Reading mutations in a minibinder against an Acanthamoeba START domain protein

The starting design is a 63-residue minibinder whose three helices and one connecting loop sit against a START domain-containing protein from Acanthamoeba castellanii. All structures and binding effects here come from computer prediction, not laboratory testing.

Target: MWGGFRRQSRHPDSHHHHPPPPPPTTPNNGRQLPLTARKSLKDAEPQNAEAIKKLEAATGTTGWTFEADGAAIHEALKNDGNLVGRVINQTLSGLVDNIIKLCKKDEMYKEAFVEKITAKKIKFVVTSEGPAYCPGETSFPEGVLLVTIHQEKPWVNVNQTGNKIESQL

Starting design: EDESAMLFNIPAAKTEEEIEEAAKKRLEEYLEHLKKKGEGGKLSKDNQEFLLQLIKDSIKSKQ

This is the structural model for those sequences.
């Protein structure tokens, strides 16, 4: 009927020498992070949602989503997990404020912005490349508004995020 | 030098006044560190205000 063995052998050390694999996605994933970072990310969610609603109102659009590599930002903050959500929210709020200013400047800038970001998505990622004293740099791969944050000082000049969007349209 | 530790690895403080003083001192020390590296002026005034708030929040979280 069924085999005469239950479990056979243990590989005593085969899996203990490696950290668990990273989570496979870019969403705010709290499974791997310490509780302090997970709570910080969760506490920031309402404020991030408010920033997205402001963006939607200013552009006359709906359906925008936001995601950030919270694990990478936590690592860049050197285990001060309580700051992860604050840095993310301030970066997003700064970006949105600068987009609002752009939309108010001229209707043509608003239209160009909406046409450029076809995915209606903002995504934060982290890099080790480039100068460390720059705010997160904007780009538009596949219609996503990508913000690339330098790992050394992820808090640097975050209120200037998106200042280059006007020239990039 | 670990600049994140310069800013955020701070002993706890008990009162809002003590927190404010400790955070301001740490920010001033960090700005002087940047000046000595030839990187004075790299942080905008708005960023310095945000950083002050981050330091204060870090101190409060250690109570």
């Amino acid at each position: 009927m069924w085999g005469g063995f239950r479990r056979q052998s243990r590989h005593p050390d085969s899996h203990h020498h490696h950290p668990p694999p990273p989570p496979p996605t870019t969403p705010n994933n709290g499974r791997q992070l310490p509780l302090t970072a997970r709570k910080s990310l969760k506490d920031a969610e309402p404020q991030n949602a408010e920033a997205i609603k402001k963006l939607e109102a200013a552009t006359g659009t709906t359906g925008w989503t936001f995601e950030a590599d919270g694990a990478a930002i936590h690592e860049a903050l050197k285990n001060d997990g309580n700051l992860v959500g604050r840095v993310i929210n301030q970066t997003l709020s700064g970006l949105v404020d600068n987009i609002i200013k752009l939309c108010k400047k001229d209707e043509m800038y608003k239209e160009a912005f909406v046409e450029k970001i076809t995915a209606k998505k903002i995504k934060f990622v982290v890099t080790s490349e480039g100068p460390a004293y720059c705010p997160g740099e904007t780009s538009f791969p596949e219609g996503v508004l990508l913000v690339t944050i330098h790992q050394e000082k992820p808090w640097v000049n975050v209120n200037q995020t998106g200042n280059k969007i006007e020239s990039q349209l | 030098e670990d600049e994140s530790a310069m800013l955020f690895n701070i002993p706890a403080a008990k009162t809002e006044e003590e927190i404010e003083e400790a955070a301001k001192k740490r920010l001033e020390e960090y700005l002087e560190h940047l000046k000595k590296k030839g990187e004075g002026g790299k942080l905008s005034k708005d960023n310095q205000e945000f950083l002050l708030q981050l330091i204060k929040d870090s101190i409060k979280s250690k109570q």

Helix 1 reaches target K78, L83, K153 and W155, helix 2 and the following loop meet Y133, and helix 3 lies along the target helix bearing L83 and R86. Residues numbered up to 63 here are the binder's, and higher numbers are the target's. Each candidate is made from, and compared with, the best design so far, called the incumbent.

Problem. Binder E28 and H33, in helix 2, make no steady target contact. Is the E28K, H33K candidate predicted to bind worse than the incumbent?

Solution. No, it is about equivalent, and the incumbent stays. Neither lysine engages the target, which probably explains the indifference.

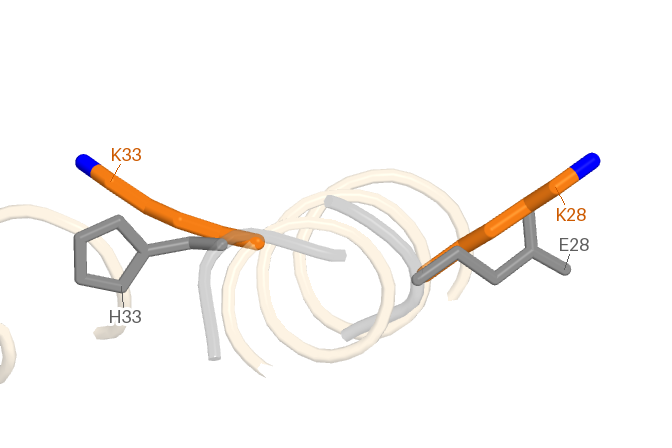
E28K and H33K, with no target residue near enough to draw; close-ups show old side chains in gray, new ones in orange and target residues in blue. Dashes in these pictures mark polar contacts in a single prediction; the description keeps to bonds found in a majority of the models.

Problem. N47, in helix 3, hydrogen-bonds to the backbone of target W155 and N157 and packs against V156 and N157. True or false: N47Y lowers predicted binding.

Solution. True, and greatly. No reliable pose emerges. Tyrosine is probably too bulky to replace a small amide fitted against backbone.

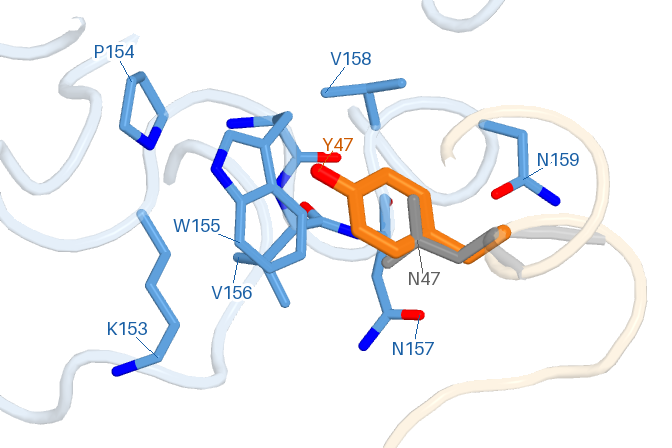
N47Y overlaid on the earlier pose, beside target K153 through N159.

Problem. D57, in helix 3, rests against target R86 and forms a salt bridge with it. How would predicted binding shift with D57L?

Solution. It would strengthen greatly, and this candidate becomes the incumbent. L57 contacts target L83, suggesting that nonpolar packing is worth more here than the salt bridge.

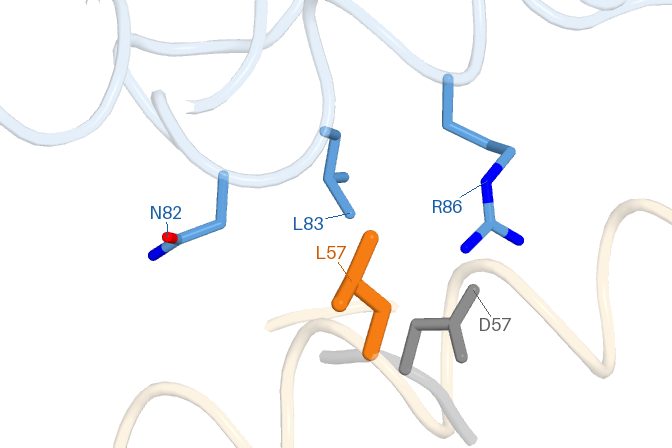
D57L with target N82, L83 and R86.

Problem. Loop residue K42 lies against target Y133, and its backbone hydrogen-bonds to N157. Would you expect K42D to give a stronger or weaker binder?

Solution. Much weaker, by prediction, with no dependable placement. Aspartate reverses the charge and lacks lysine's long carbon chain for covering the ring, and either could matter.

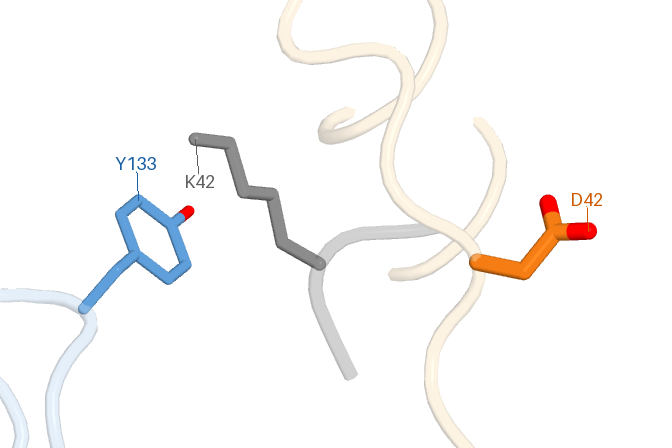
K42D overlaid on the earlier pose, beside target Y133.

Problem. Loop residue E39 touches and hydrogen-bonds to target Y133, while F50 in helix 3 contacts R86, V87, Q90, W155 and V158. Is modelled complex formation favoured or disfavoured by E39Y with F50Y?

Solution. Strongly disfavoured, leaving the pose uncertain. Losing the acid or burying a hydroxyl could be responsible, but the pair cannot be separated.

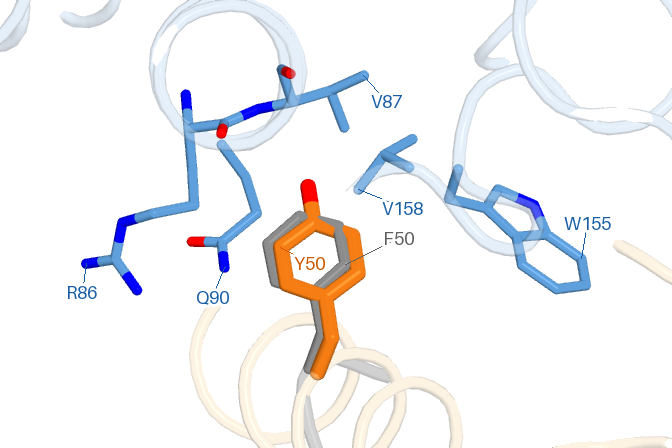
F50Y overlaid on the earlier pose, among target R86, V87, Q90, W155 and V158.

Problem. Suppose only gains in predicted binding qualify. Does N47Q, at the asparagine bonded to the backbone of target W155 and N157, qualify?

Solution. It doesn't; predicted binding falls sharply and no trustworthy pose remains. Glutamine keeps the amide but adds a carbon, so, together with N47Y, it suggests that this site needs asparagine's exact reach.

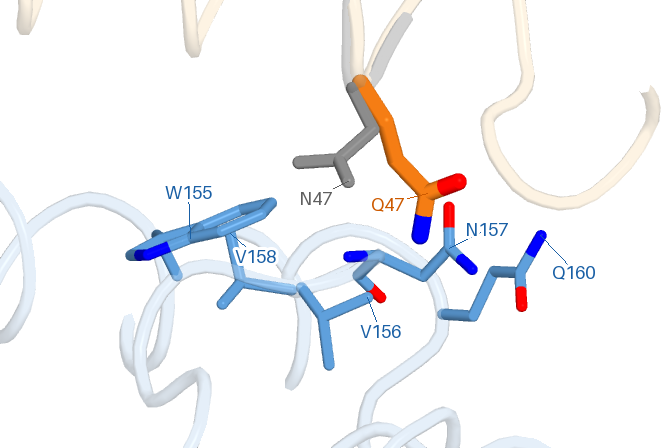
N47Q overlaid on the earlier pose, near target W155 through V158 and Q160.

Problem. E3 in helix 1 forms a salt bridge with target K153, and S58 in helix 3 hydrogen-bonds to D80. Is the E3K, S58E candidate predicted to bind worse than the incumbent?

Solution. Yes, far worse, without a settled pose. Each mutation puts like charges together, a plausible cause, though neither is tested alone.

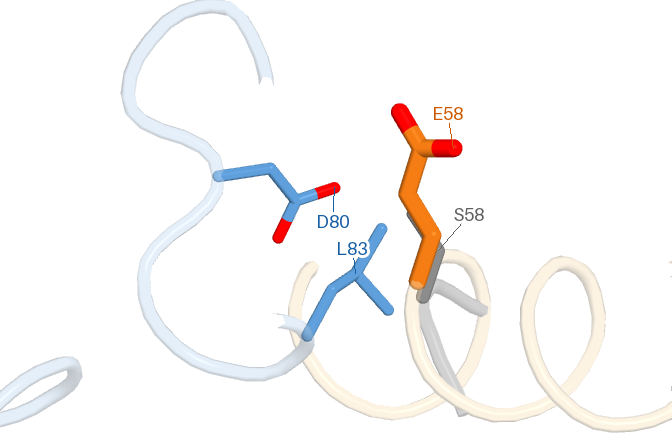
S58E overlaid on the earlier pose, near target D80 and L83.

Problem. L7, in helix 1, leans on target W155. True or false: with L7F, predicted binding falls below the incumbent's.

Solution. True, by a wide margin. F7 still touches W155, so the contacts do not explain the loss.

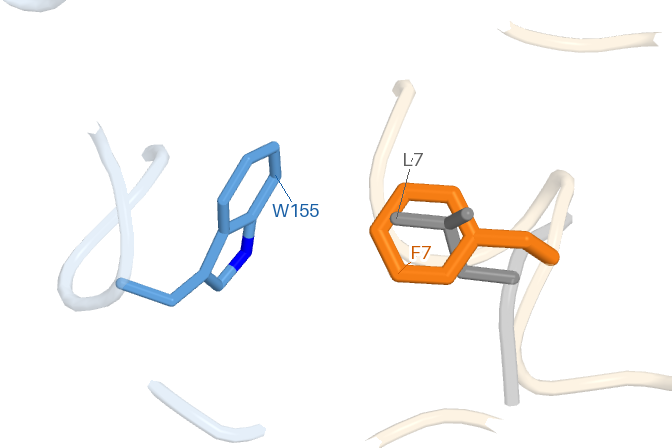
L7F beside target W155.

Problem. E39 packs against target Y133 and hydrogen-bonds to it. How would predicted binding shift with E39D?

Solution. It would strengthen, making this the incumbent. D39 keeps both interactions. Elsewhere, S4 gains a hydrogen bond to target W155, L34 meets Y133 and D46 meets N159, while L54 leaves W155. The shorter acid may let the loop seat more closely.

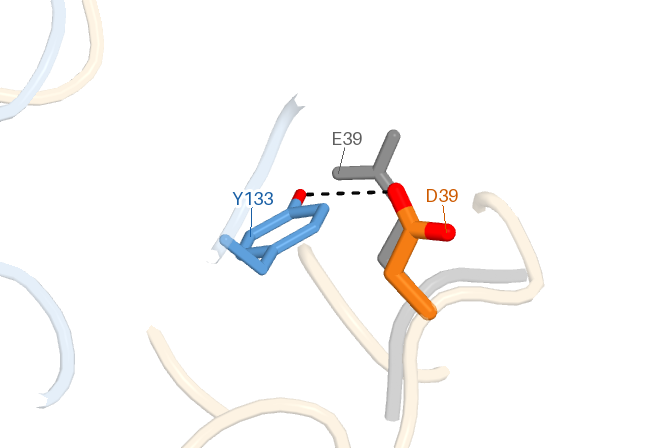
E39D beside target Y133.

Problem. S58 hydrogen-bonds to target D80. Would S58A give a stronger or weaker binder in the prediction?

Solution. Much weaker, with no convincing pose. Alanine removes only the hydroxyl, so that hydrogen bond probably matters. The earlier S58E also removes this donor.

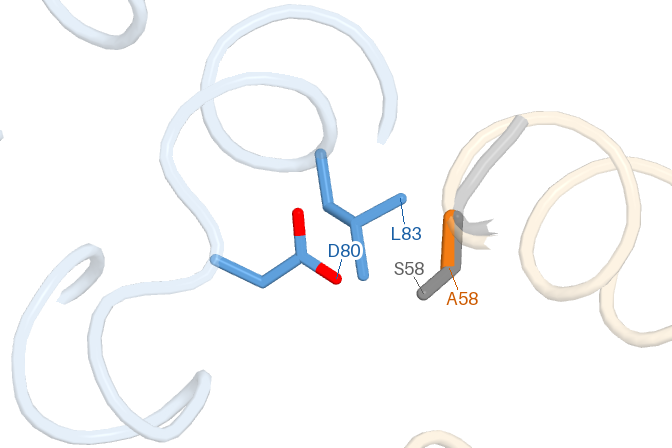
S58A overlaid on the earlier pose, near target D80 and L83.

Problem. L54, in helix 3, nestles against target L83, R86 and V87. Is modelled complex formation favoured or disfavoured by L54F?

Solution. Heavily disfavoured, and the binder's placement is doubtful. The ring is probably too large for the space leucine fills.

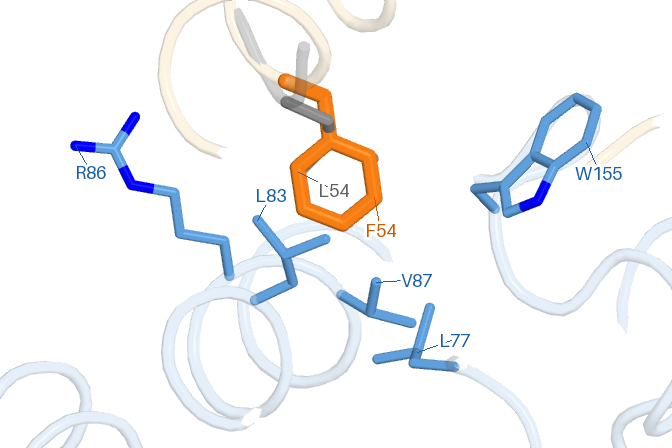
L54F among target L77, L83, R86, V87 and W155.

Problem. L57 now touches target N82, L83 and R86. Does L57M qualify as a gain in predicted binding?

Solution. It doesn't; predicted binding goes down. M57 keeps L83 and R86 but loses N82, although D46 gains a hydrogen bond to N159 and L54 regains W155. Branched leucine may fit this patch better than flexible methionine.

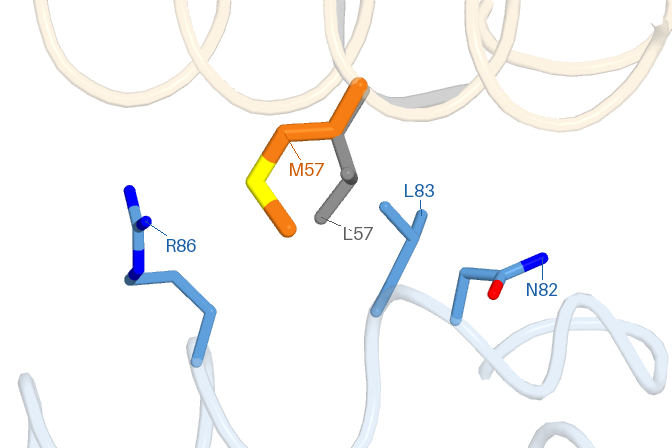
L57M with target N82, L83 and R86.

Problem. K24 in helix 2 has no steady target contact, and Q53 in helix 3 only grazes target R86. Is the K24E, Q53E candidate predicted to bind worse than the incumbent?

Solution. No, it is better, and both mutations are carried forward. E53 forms a salt bridge with R86, while E24 stays clear of the target. E3 gains a hydrogen bond to Y133, and L54 loses R86. The new bridge is a plausible cause, but Q53E is not tested alone.

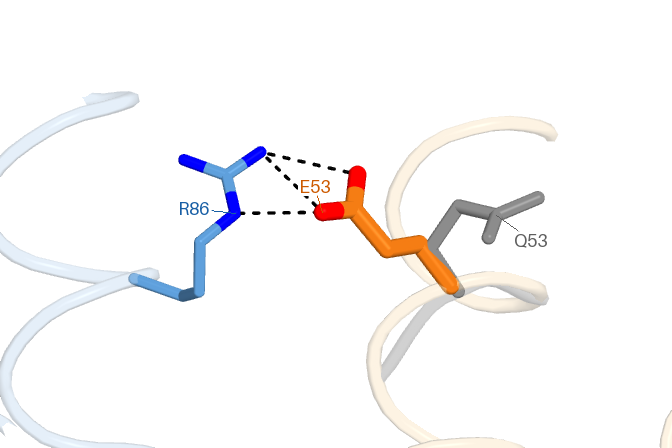
Q53E beside target R86.

Problem. D39 touches and hydrogen-bonds to target Y133. True or false: D39R lowers predicted binding.

Solution. True, severely, and no reliable pose is found. A long positive side chain near target K153 probably suits a site that accepts both acids poorly.

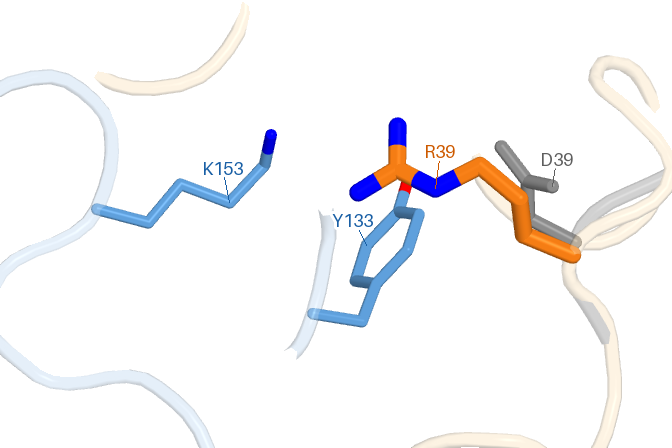
D39R overlaid on the earlier pose, near target Y133 and K153.

Problem. E3 hydrogen-bonds to target Y133 and packs and pairs with K153, while L51 in helix 3 rests on W155. How would predicted binding shift with E3I and L51E together?

Solution. It would weaken greatly, leaving no clear pose. One mutation removes polar bonds and the other puts charge against a nonpolar ring; either could be responsible.

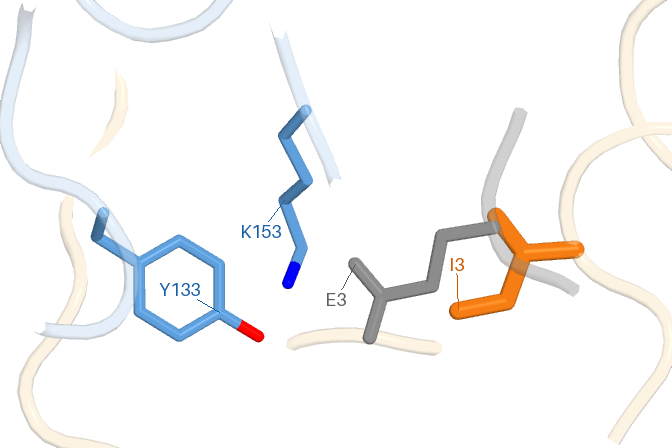
E3I overlaid on the earlier pose, near target Y133 and K153.

Problem. In the present incumbent, L54 contacts target L83 and V87. Would L54F give a stronger or weaker predicted binder on this background?

Solution. Much weaker, again without a dependable pose. The repeat supports a size limit at this position.

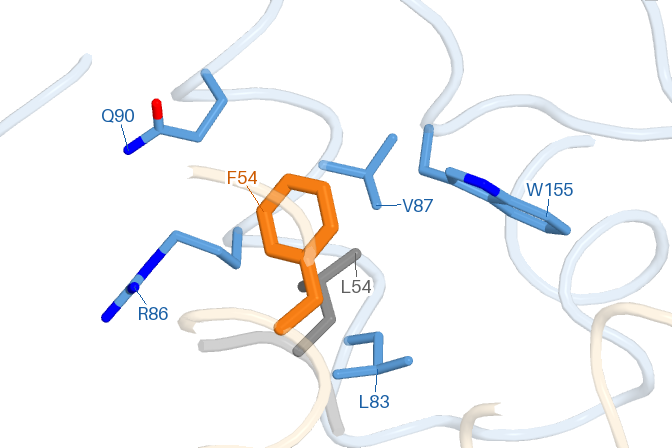
L54F among target L83, R86, V87, Q90 and W155.

Problem. Loop residue L43 touches both target Y133 and W155. Is modelled complex formation favoured or disfavoured by L43F?

Solution. Strongly disfavoured. F43 keeps both contacts and adds V156, and N47, F50 and L54 also gain contacts. However, D39 loses Y133 entirely and S4 loses its bond to W155, suggesting that the larger ring displaces its neighbours.

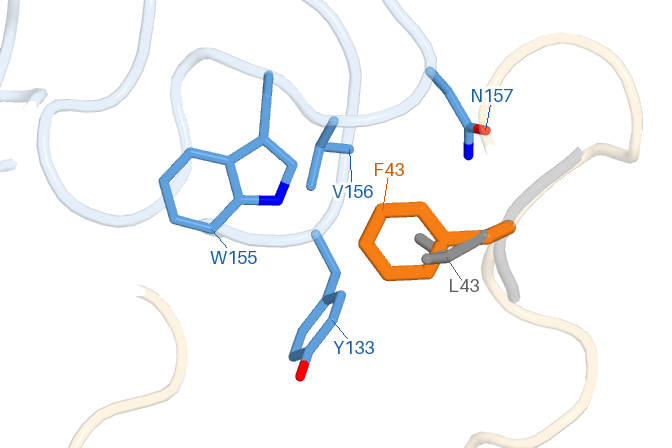
L43F with target Y133, W155, V156 and N157.

Problem. F8, in helix 1, packs against target L83 and W155. Does F8Y qualify as a gain in predicted binding?

Solution. It doesn't; predicted binding drops. Y8 contacts L77, K78, D80 and L83 and hydrogen-bonds to W155, and N9 bonds to K78 and D80. But E3 loses its Y133 bond and K153 packing and nears the like-charged E152, while S4 loses its W155 bond. Accommodating the hydroxyl seems to shift helix 1.

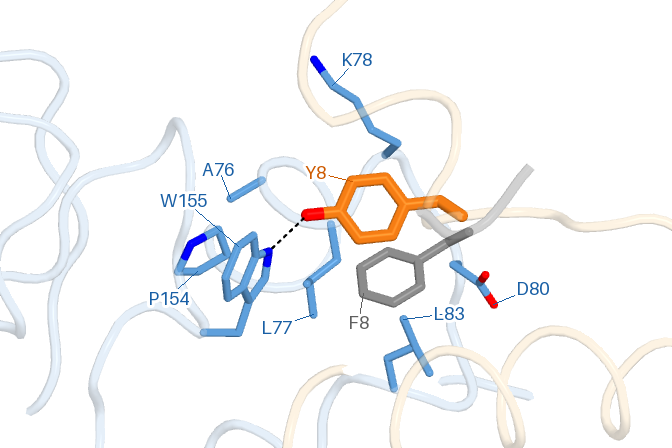
F8Y with the old binder overlaid on the new pose, near target L77, K78, D80, L83 and W155.

Problem. L43 lies against target Y133 and W155. Is the L43Y candidate predicted to bind worse than the incumbent?

Solution. Yes, far worse. Y43 hydrogen-bonds to W155 and touches V156 but leaves Y133. E3 loses its Y133 bond, Y30 leaves W155, S4 trades its W155 bond for packing, and K42 nears the like-charged K153. As with L43F, an aromatic ring appears too bulky here.

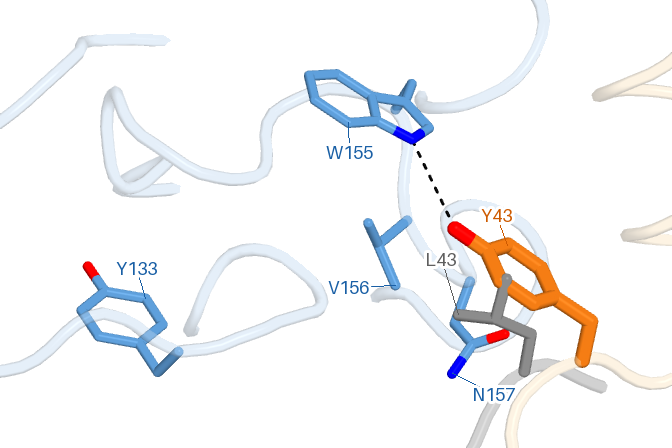
L43Y with target Y133, W155, V156 and N157.

The best design overall carries K24E, E39D, Q53E and D57L. It is predicted to bind far better than the start, with a confidently modelled interface.

Final design: EDESAMLFNIPAAKTEEEIEEAAEKRLEEYLEHLKKKGDGGKLSKDNQEFLLELIKLSIKSKQ

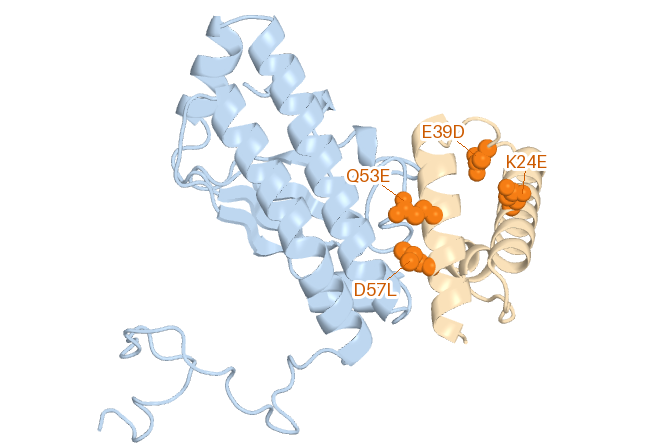
The final complex, with the target in pale blue, the binder in pale orange and side chains that differ from the start as orange spheres.

The predictions favour a closely fitted nonpolar centre. Binder L7, F8, Y30, L43 and L51 surround target W155, while F50, L54 and L57 cover the helix bearing L83, R86 and V87. Leucine is preferred to the larger rings tried at 7, 43 and 54, and to aspartate or methionine at 57. Phenylalanine is preferred to tyrosine at 8.

Around that centre, the predictions favour precise polar partners: asparagine at 47 for the backbone of target W155 and N157, serine at 58 for D80, and a short acid at 39 with lysine at 42 for Y133. Glutamates at 3 and 53 pair with target K153 and R86, though their evidence comes from double mutations. The changes to avoid are added bulk in snug positions, loss of the serine 58 hydroxyl and charge reversals at the interface, bearing in mind that extra contacts alone do not ensure better predicted binding.